# Substitutions in a nanobody designed against a DUF1878 family protein

Target, a DUF1878 family protein from Bacillaceae (possibly a single domain of it): MDINEVMKRMNKLEYHQKLLLKVIENRNLEFFKLIVEKSLTEREVKDFFRLCEELSMELEEQKAEGFVYFHPLYNKFKYGLHKNLEPKEVVQACLAQGLFSSLMSEFVKYP

Starting nanobody: QVQLQESGGGLVQAGGSLRLSCAASGNIDISERTGWYRQAPGKEREFVAAIMSRGITDYADSVKGRFTISRDNAKNTVYLQMNSLKPEDTAVYYCASDYPLYWGQGTQVTVSS

Structure prediction before any mutation:
């Protein structure tokens, strides 16, 4: 194992340690718990947040245009999601932690 | 060292209004996601409202239409305008940033009937 791999693993461990301390302090951080369980890096989590922000903007634009069917947005979510994350599990974790409530409230409607 | 400072809490009669402020230190870029959570005695901390990097807002169903979140980037401050307050809005209100990774100390809001 080279030094670059060790540094990447150390950074991931430090990030997970920070998240675990917050989970202990606040029992309603189901998304952070999921990130630790699925071993996502900080960069991968930021990529997820960027995806959800883009989809949230698209959702509001489509609602303003009168759309009431958002399954295509849910498909974009599923295709953009990290391979270790299950779509339904992520939606529930986000709702429990209060992340992207409007977006996830629409997504929870689709199988 | 990251610091979020809430202010504007207090005692108000039902139907009244309050405006909460959350000032961040220069270490926090409040243009990221910043939001409000609340915790009533004996209950779990619950999401109230958030404002995201592109100005998109998100509200819990229980406060939609009554609360408005906004941001002043020049002052590095986020505001929560609370209108039509109800006794069930009584709680300690916490400012939180970064989904939330960082928390303020909280400010008490008490709504009397």
């Amino acid at each position: 194992m080279d030094i670059n791999e060790v540094m990447k693993r150390m950074n991931k461990l430090e990030y997970h340690q920070k998240l675990l301390l917050k989970v202990i302090e606040n029992r309603n951080l189901e998304f952070f718990k999921l990130i630790v369980e699925k071993s996502l890096t900080e960069r991968e989590v930021k990529d997820f947040f960027r995806l959800c922000e883009e989809l949230s903007m698209e959702l509001e634009e489509q609602k303003a245009e009168g759309f009431v069917y958002f399954h295509p947005l849910y498909n974009k979510f599923k295709y953009g999601l990290h391979k270790n994350l299950e779509p339904k599990e992520v939606v529930q974790a986000c709702l429990a932690q209060g992340l992207f409530s409007s977006l996830m409230s629409e997504f929870v409607k689709y199988p | 060292q990251v610091q979020l400072q809430e202010s504007g809490g207090g005692l108000v009669q039902a139907g009244g209004s309050l405006r909460l402020s959350c000032a961040a230190s220069g270490n926090i870029d409040i243009s990221e996601r910043t939001g409000w959570y609340r915790q009533a005695p004996g209950k779990e901390r619950e999401f109230v409202a958030a404002i995201m990097s592109r100005g998109i807002t998100d509200y819990a169903d229980s406060v939609k239409g009554r609360f408005t979140i906004s941001r002043d980037n020049a002052k590095n401050t986020v505001y929560l305008q609370m209108n039509s307050l109800k006794p069930e809005d009584t709680a300690v209100y916490y400012c939180a940033s970064d989904y939330p990774l960082y928390w303020g100390q909280g400010t008490q809001v008490t709504v009397s009937s």

The site comprised helical target residues, including F32, F49, E53 and M57, and the G98–F100 loop leading into a helix at S101 and S102. The nanobody approached it with all three complementarity-determining regions (CDRs) and part of its framework. Numbering is sequential along each chain and follows no antibody scheme.

All structures and binding effects were computed, and none was tested experimentally. Each trial modified the best design up to that point, termed the parent.

## Trial 1: M52L

Binder M52, in CDR2, lay against target F100. With leucine in its place, computed binding was essentially unchanged, and the parent was kept. L52 still met F100 and also touched target E53, suggesting that either hydrophobic side chain could cover the ring.

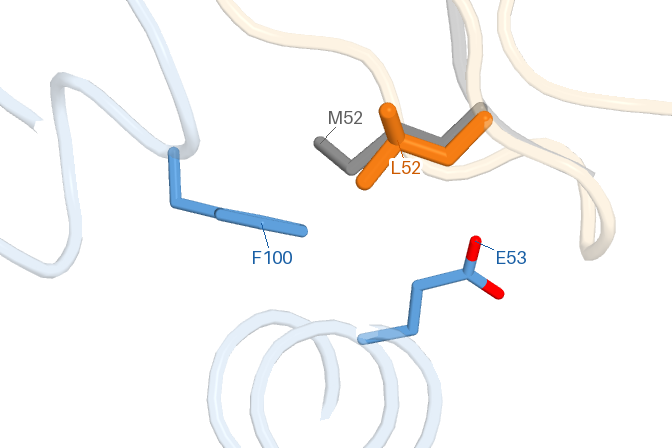
M52L beside target E53 and F100, with the old side chain in gray, the new one in orange and target residues in blue. Throughout, dashed lines are the polar contacts of just the one model drawn; the text counts only contacts that most of the models share.

## Trial 2: T34S

T34, in the binder's CDR1, had no persistent contact with the target. The serine variant ranked about level with the parent and was not adopted. S34 made no steady contact either, so the deleted methyl group probably contributed little.

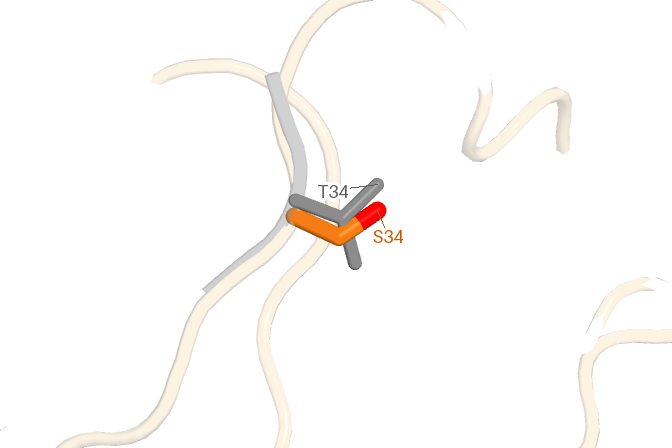
T34S, with no target residue near enough to be drawn.

## Trial 3: I56N, D58G and P100G

In CDR2, binder I56 rested on target M57, while D58 hydrogen-bonded to the backbone of target F100, S101 and S102 and to the S102 side chain. Binder P100, in CDR3, only grazed target L29, F32 and Q97.

The variant ranked worse and was discarded. It could not be placed reliably on the target. Glycine cannot reproduce the aspartate's side-chain bonds, and the added glycines may have loosened the loops, but the effects were not separable.

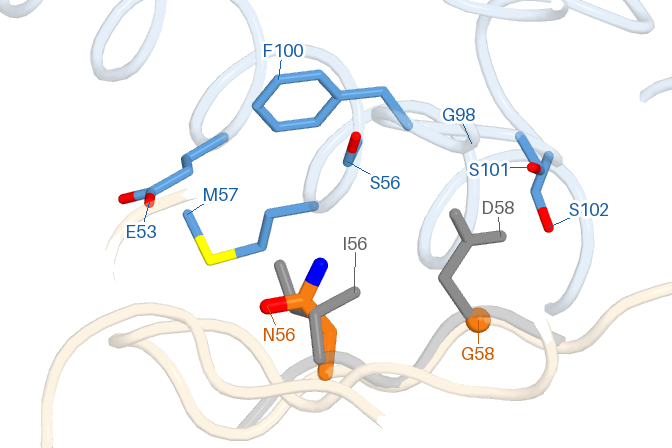
D58G and I56N overlaid on the parent's pose, near target E53, M57 and F100–S102.

## Trial 4: R54Y, D58N and L101Y

Besides D58, this trial altered binder R54 in CDR2, which formed a salt bridge with target E54 and touched M57, and binder L101 in CDR3, which had no steady partner. Computed binding went down, and the parent stood. No dependable pose emerged. Both CDR2 substitutions removed a charge from the interface, though neither could be blamed individually.

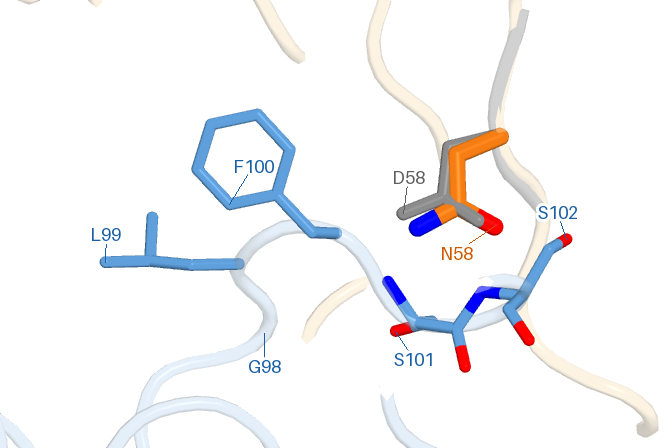
D58N superimposed on the parent's pose beside target G98–S102.

## Trial 5: M52Q, D98Q and Y99H

Binder M52 covered target F100, and binder D98, in CDR3, brushed F32. Its neighbor Y99 sat among target F32, F49, L99 and F100, hydrogen-bonding to E53 through its side chain and to Q97 through its backbone.

Together, the substitutions were expected to hurt and were dropped. The binding mode became uncertain. Placing more polar residues at 52 and 99, against a hydrophobic patch, was a plausible cause.

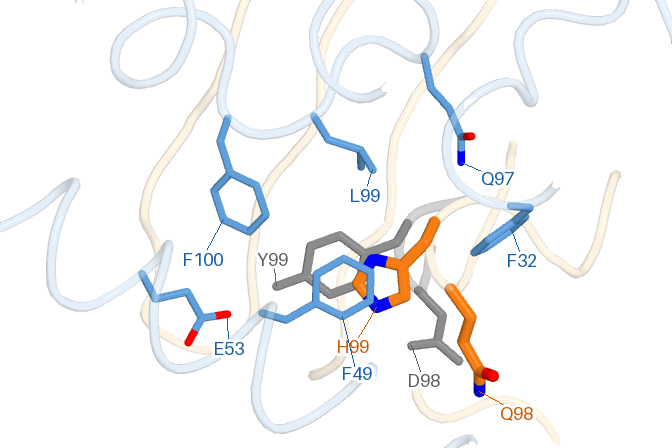
Y99H and D98Q near target F32, F49, E53, Q97, L99 and F100.

## Trial 6: D58T

Binder D58, the hydrogen-bond partner of target F100–S102, was next changed alone, to threonine. This was predicted to weaken binding, so the aspartate stayed. The variant had no well-defined pose. Backbone NH groups at the start of a helix pair well with a carboxylate, and a shorter, neutral threonine probably could not cap this helix in the same way.

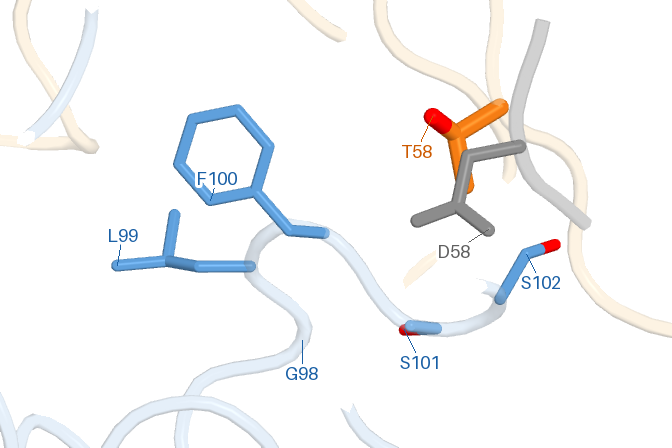
D58T beside target G98–S102.

## Trial 7: D58L

Leucine, branched like aspartate but nonpolar, replaced binder D58 against the same target segment. The modelled interface deteriorated, and the parent was retained. Again the nanobody lacked a reliable placement. With the threonine result, this suggested that the position needed the carboxylate's hydrogen bonds and that filling the space was insufficient.

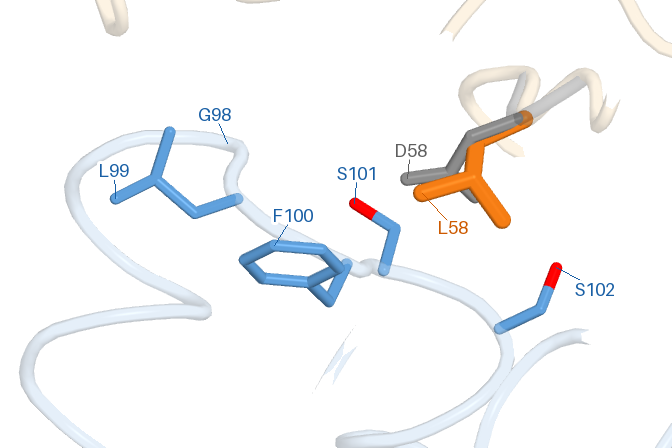
D58L laid onto the parent's pose next to target G98–S102.

## Trial 8: S53Y, D58Q and Y99L

Binder S53, in CDR2, and Y99 both hydrogen-bonded to target E53. Y99 also occupied the hydrophobic patch, and D58 held the start of the helix. Replacing all three lowered computed binding, and the variant was set aside. Its pose was unresolved. Losing D58 might have been enough, leaving the separate effects of a bulkier residue 53 and a nonaromatic residue 99 unknown.

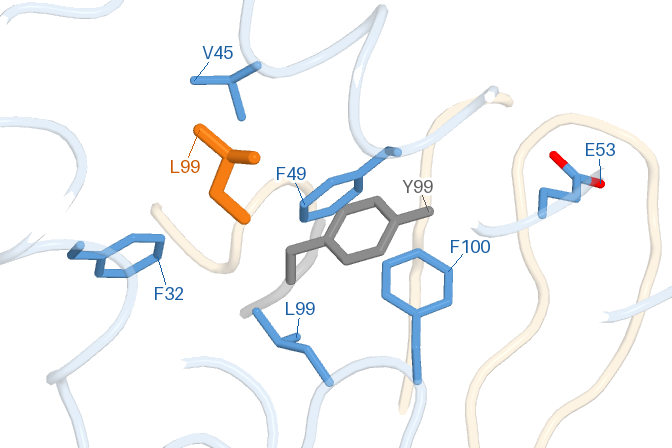
Y99L among target F32, V45, F49, E53, L99 and F100.

## Trial 9: Y59H

Binder Y59, in CDR2, made only marginal contact with target S101. Histidine left the predicted binding about where it was, and the parent remained. H59 was equally peripheral, which probably explained the indifference to ring type.

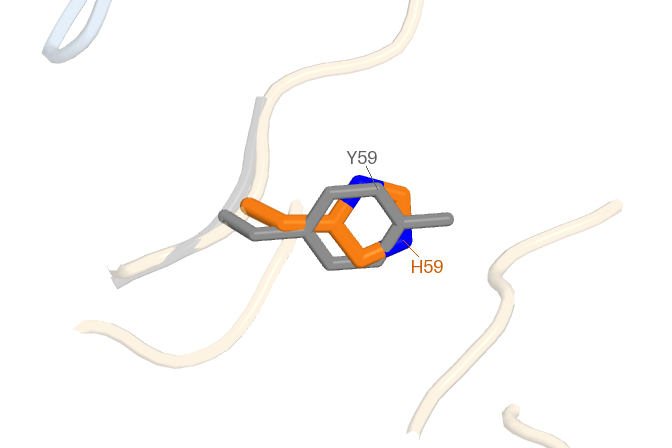
Y59H, with no target residue within drawing range.

## Trial 10: P100N

Binder P100 lay at the fringe of target L29, F32 and Q97. With asparagine there, computed binding went up, and the variant became the parent.

N100 hydrogen-bonded to the target Q97 backbone. Elsewhere, binder Y37 switched its backbone partner from target Q97 to G98, R33 gained contact with L99, and the Y59 backbone bonded to S102. Binder E44 lost its bond to target N28, and F47 moved off G98. Proline cannot donate a hydrogen bond and restricts the backbone, so asparagine may have both added a polar link and let the interface settle differently.

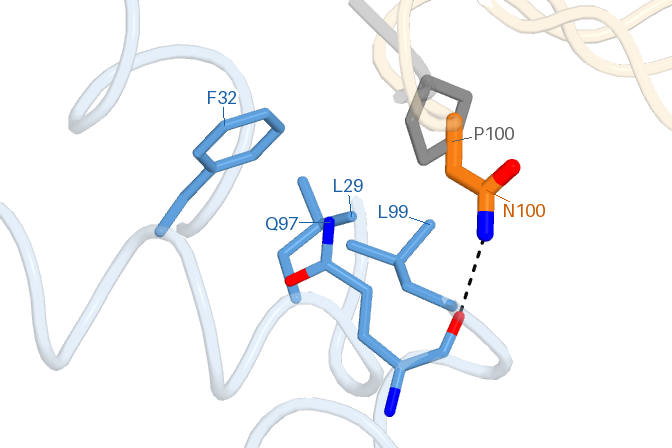
P100N near target L29, F32, Q97 and L99.

## Trial 11: I56N

In the new parent, binder I56 leaned on target E53. Asparagine at this position ranked worse and was not kept. N56 contacted target M57 instead, and the binder Y59 backbone lost its bond to S102. In this background, the branched isoleucine may have helped seat CDR2.

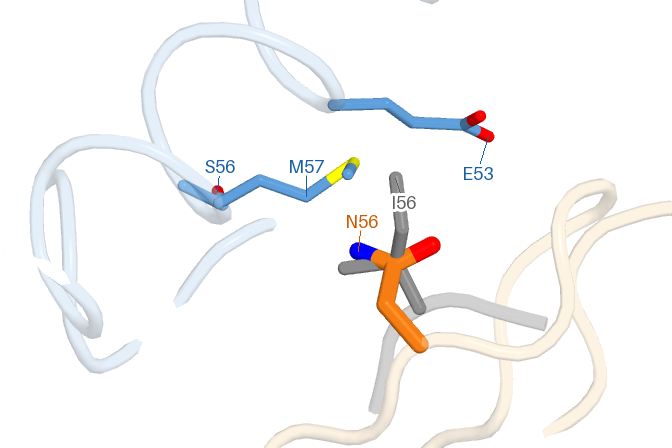
I56N beside target E53, S56 and M57.

## Trial 12: I56M

The same isoleucine, resting on target E53, was exchanged for methionine. The substitution was expected to hurt, leaving the parent in place. M56 reached target S56 and M57, but binder D58 lost its bonds to the S101 and S102 backbone and came near the like-charged target E60. Binder Y99 also left F32. Hydrophobicity alone thus seemed insufficient, since both replacements at 56 disturbed bonds at the start of the helix.

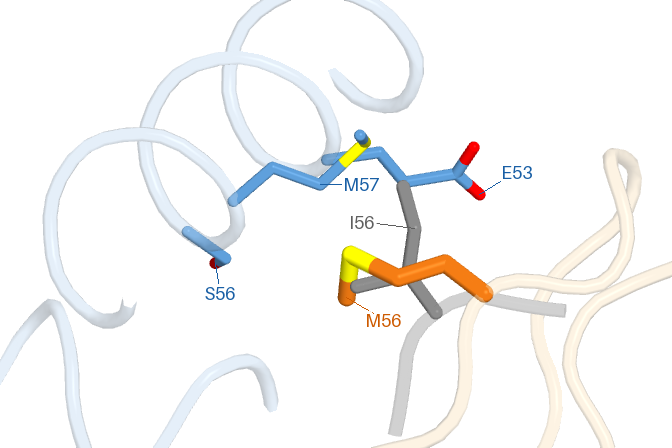
M56, the product of I56M, near target E53, S56 and M57.

## Trial 13: D58L, Y99L and N100A

Binder D58 bonded to target S101 and S102, Y99 engaged the hydrophobic patch and E53, and N100 bonded to the Q97 backbone. Computed binding fell steeply with the three substitutions, which were rejected. No credible pose remained, probably because hydrogen-bonding side chains were stripped from CDR2 and CDR3 at once.

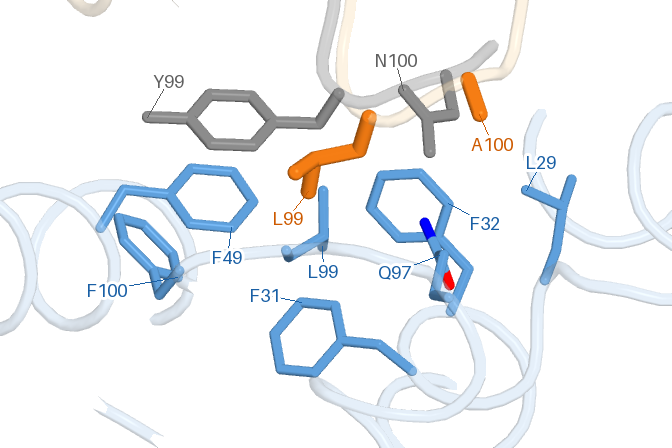
Y99L and N100A overlaid on the parent's pose, near target F32, F49, Q97, L99 and F100.

## Trial 14: E32G, D58L and L101Q

In this parent, binder E32 in CDR1 formed a salt bridge with target R50, and binder L101 nestled against L19, K22 and F32. D58 still held target S101 and S102. The variant ranked far worse and was abandoned. It could not be positioned with confidence. Because D58L had been unfavorable alone, the loss did not establish that E32 or L101 was needed.

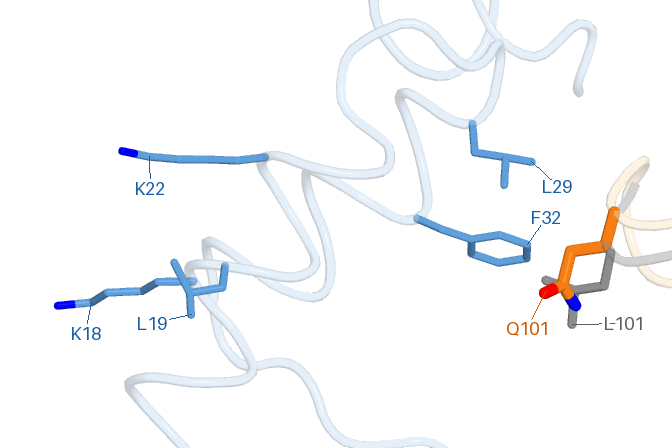
L101Q near target K18, L19, K22, L29 and F32.

## Trial 15: R33H

Binder R33, in CDR1, hydrogen-bonded to the target G98 backbone and lay against L99. Histidine was predicted to strengthen binding and was carried forward.

H33 only skimmed L99, while binder Y99 gained a hydrogen bond to target R50. Binder E32 and D58 came close to the like charges of target E53 and E60, respectively. These mixed changes did not clearly explain the gain, although a compact, mostly neutral ring may be easier to bury than arginine.

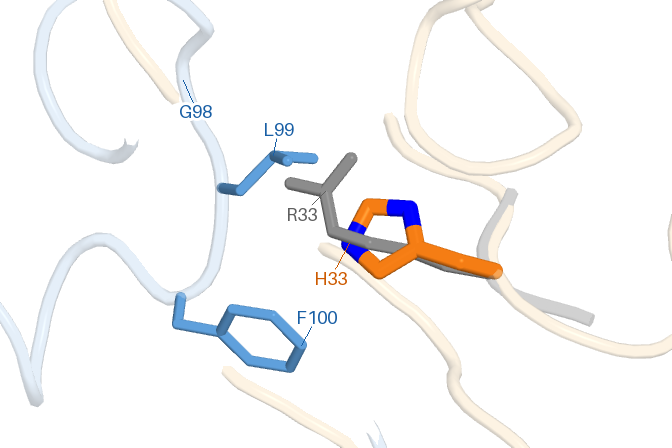
R33H beside target G98, L99 and F100.

## Trial 16: Y99D

Binder Y99 now contacted target F49, L99 and F100 and hydrogen-bonded to R50, E53 and, through its backbone, Q97. With aspartate, the modelled interface deteriorated, so tyrosine was retained.

D99 kept only the F49 contact and the Q97 bond. Binder H33 moved against target L99 and F100, but E32 lost its salt bridge to R50. A small carboxylate probably suited neither the hydrophobic patch nor the nearby acidic E53.

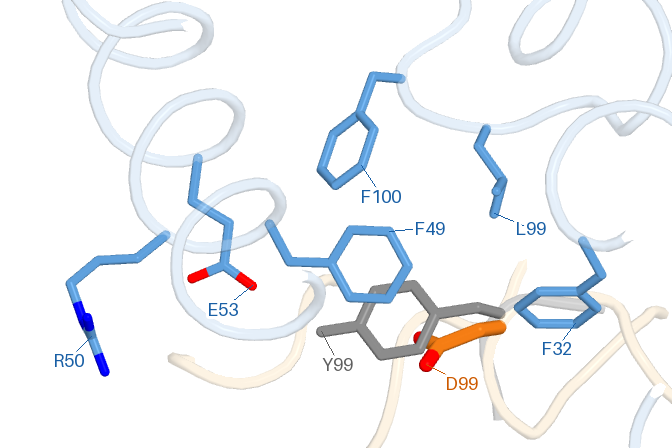
Y99D among target F32, F49, R50, E53, L99 and F100.

## Trial 17: S53R, R54H and D98L

Binder S53 hydrogen-bonded to target E53, binder R54 paired with target E54, and binder D98 lightly touched F32. The combination made little difference to computed binding and was not taken forward.

R53 formed a salt bridge with target E53 but pressed against the positively charged R50. H54 contacted target M57 without the E54 bridge, and L98 found no steady partner. One ion pair had replaced another, and gains and losses may have cancelled.

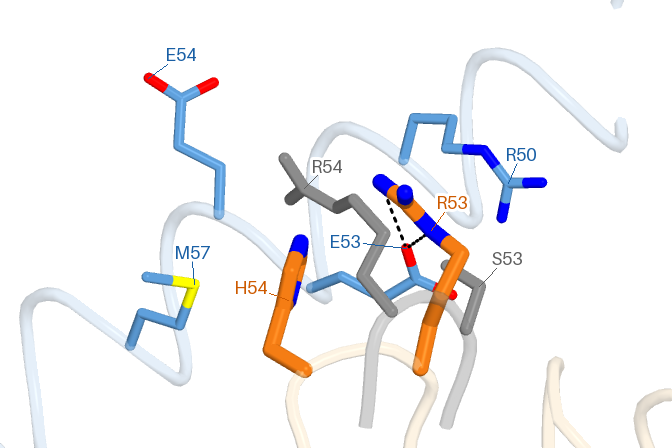
S53R and R54H facing target R50, E53, E54 and M57.

## Trial 18: M52L, I56N and T57P

All three positions lay in the binder's CDR2. M52 touched target E53 and F100, I56 touched E53, and T57 had no lasting contact. The variant ranked better and replaced the parent.

L52 lay on target F100, N56 met M57, and P57 made no steady contact. The binder S53 backbone gained a bond to E53, while H33 and F47 settled against target L99 and G98, respectively. Binder E32 lost its R50 salt bridge, but the like-charge approaches to E53 and E60 also disappeared.

In earlier parents, M52L alone had been neutral and I56N alone unfavorable. Proline may have shaped the loop to accommodate them, but T57P was never tried alone, so the gain could be assigned only to the combination.

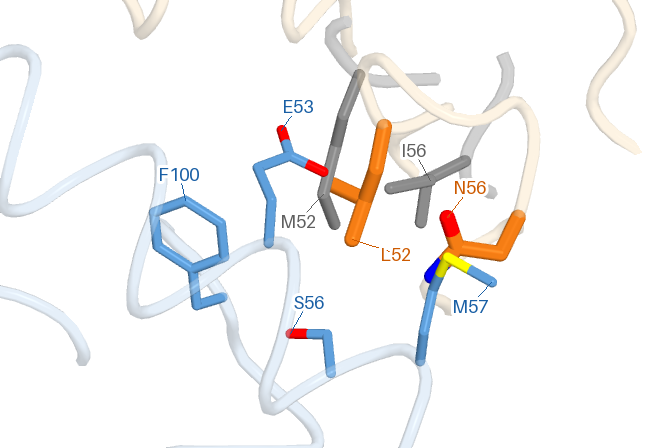
M52L and I56N near target E53, S56, M57 and F100.

## Final design

The best design overall came from trial 18 and carried R33H, M52L, I56N, T57P and P100N. It ranked far better than the starting nanobody, and its interface was predicted with confidence.

Final sequence: QVQLQESGGGLVQAGGSLRLSCAASGNIDISEHTGWYRQAPGKEREFVAAILSRGNPDYADSVKGRFTISRDNAKNTVYLQMNSLKPEDTAVYYCASDYNLYWGQGTQVTVSS

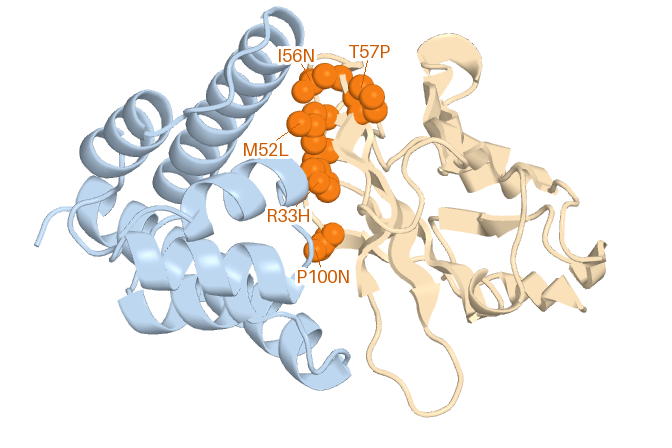
The final complex, with the target in pale blue, the binder in pale orange and side chains that differ from the start as orange spheres.

## What the predictions favored at this site

The predictions favored two anchors on the binder. One was aspartate at 58, accepting hydrogen bonds where the target helix began at S101 and S102. The other was tyrosine at 99, with its ring against target F49 and F100 and its hydroxyl available to E53.

Around these, they favored asparagine over proline at binder position 100, bonding to target Q97, and histidine over arginine at 33, beside L99. Methionine or leucine at 52 covered target F100, and serine at 53 bonded to E53. In the final model, framework residues Y37 and F47 met target G98, and binder L101 reached K18 and K22.

The changes to avoid were replacing D58, since every variant lacking it lost a reliable pose, and putting a small acidic residue at 99. Position 56 depended on context: isoleucine ranked above asparagine or methionine in single substitutions, whereas asparagine was part of the best predicted interface when accompanied by L52 and P57.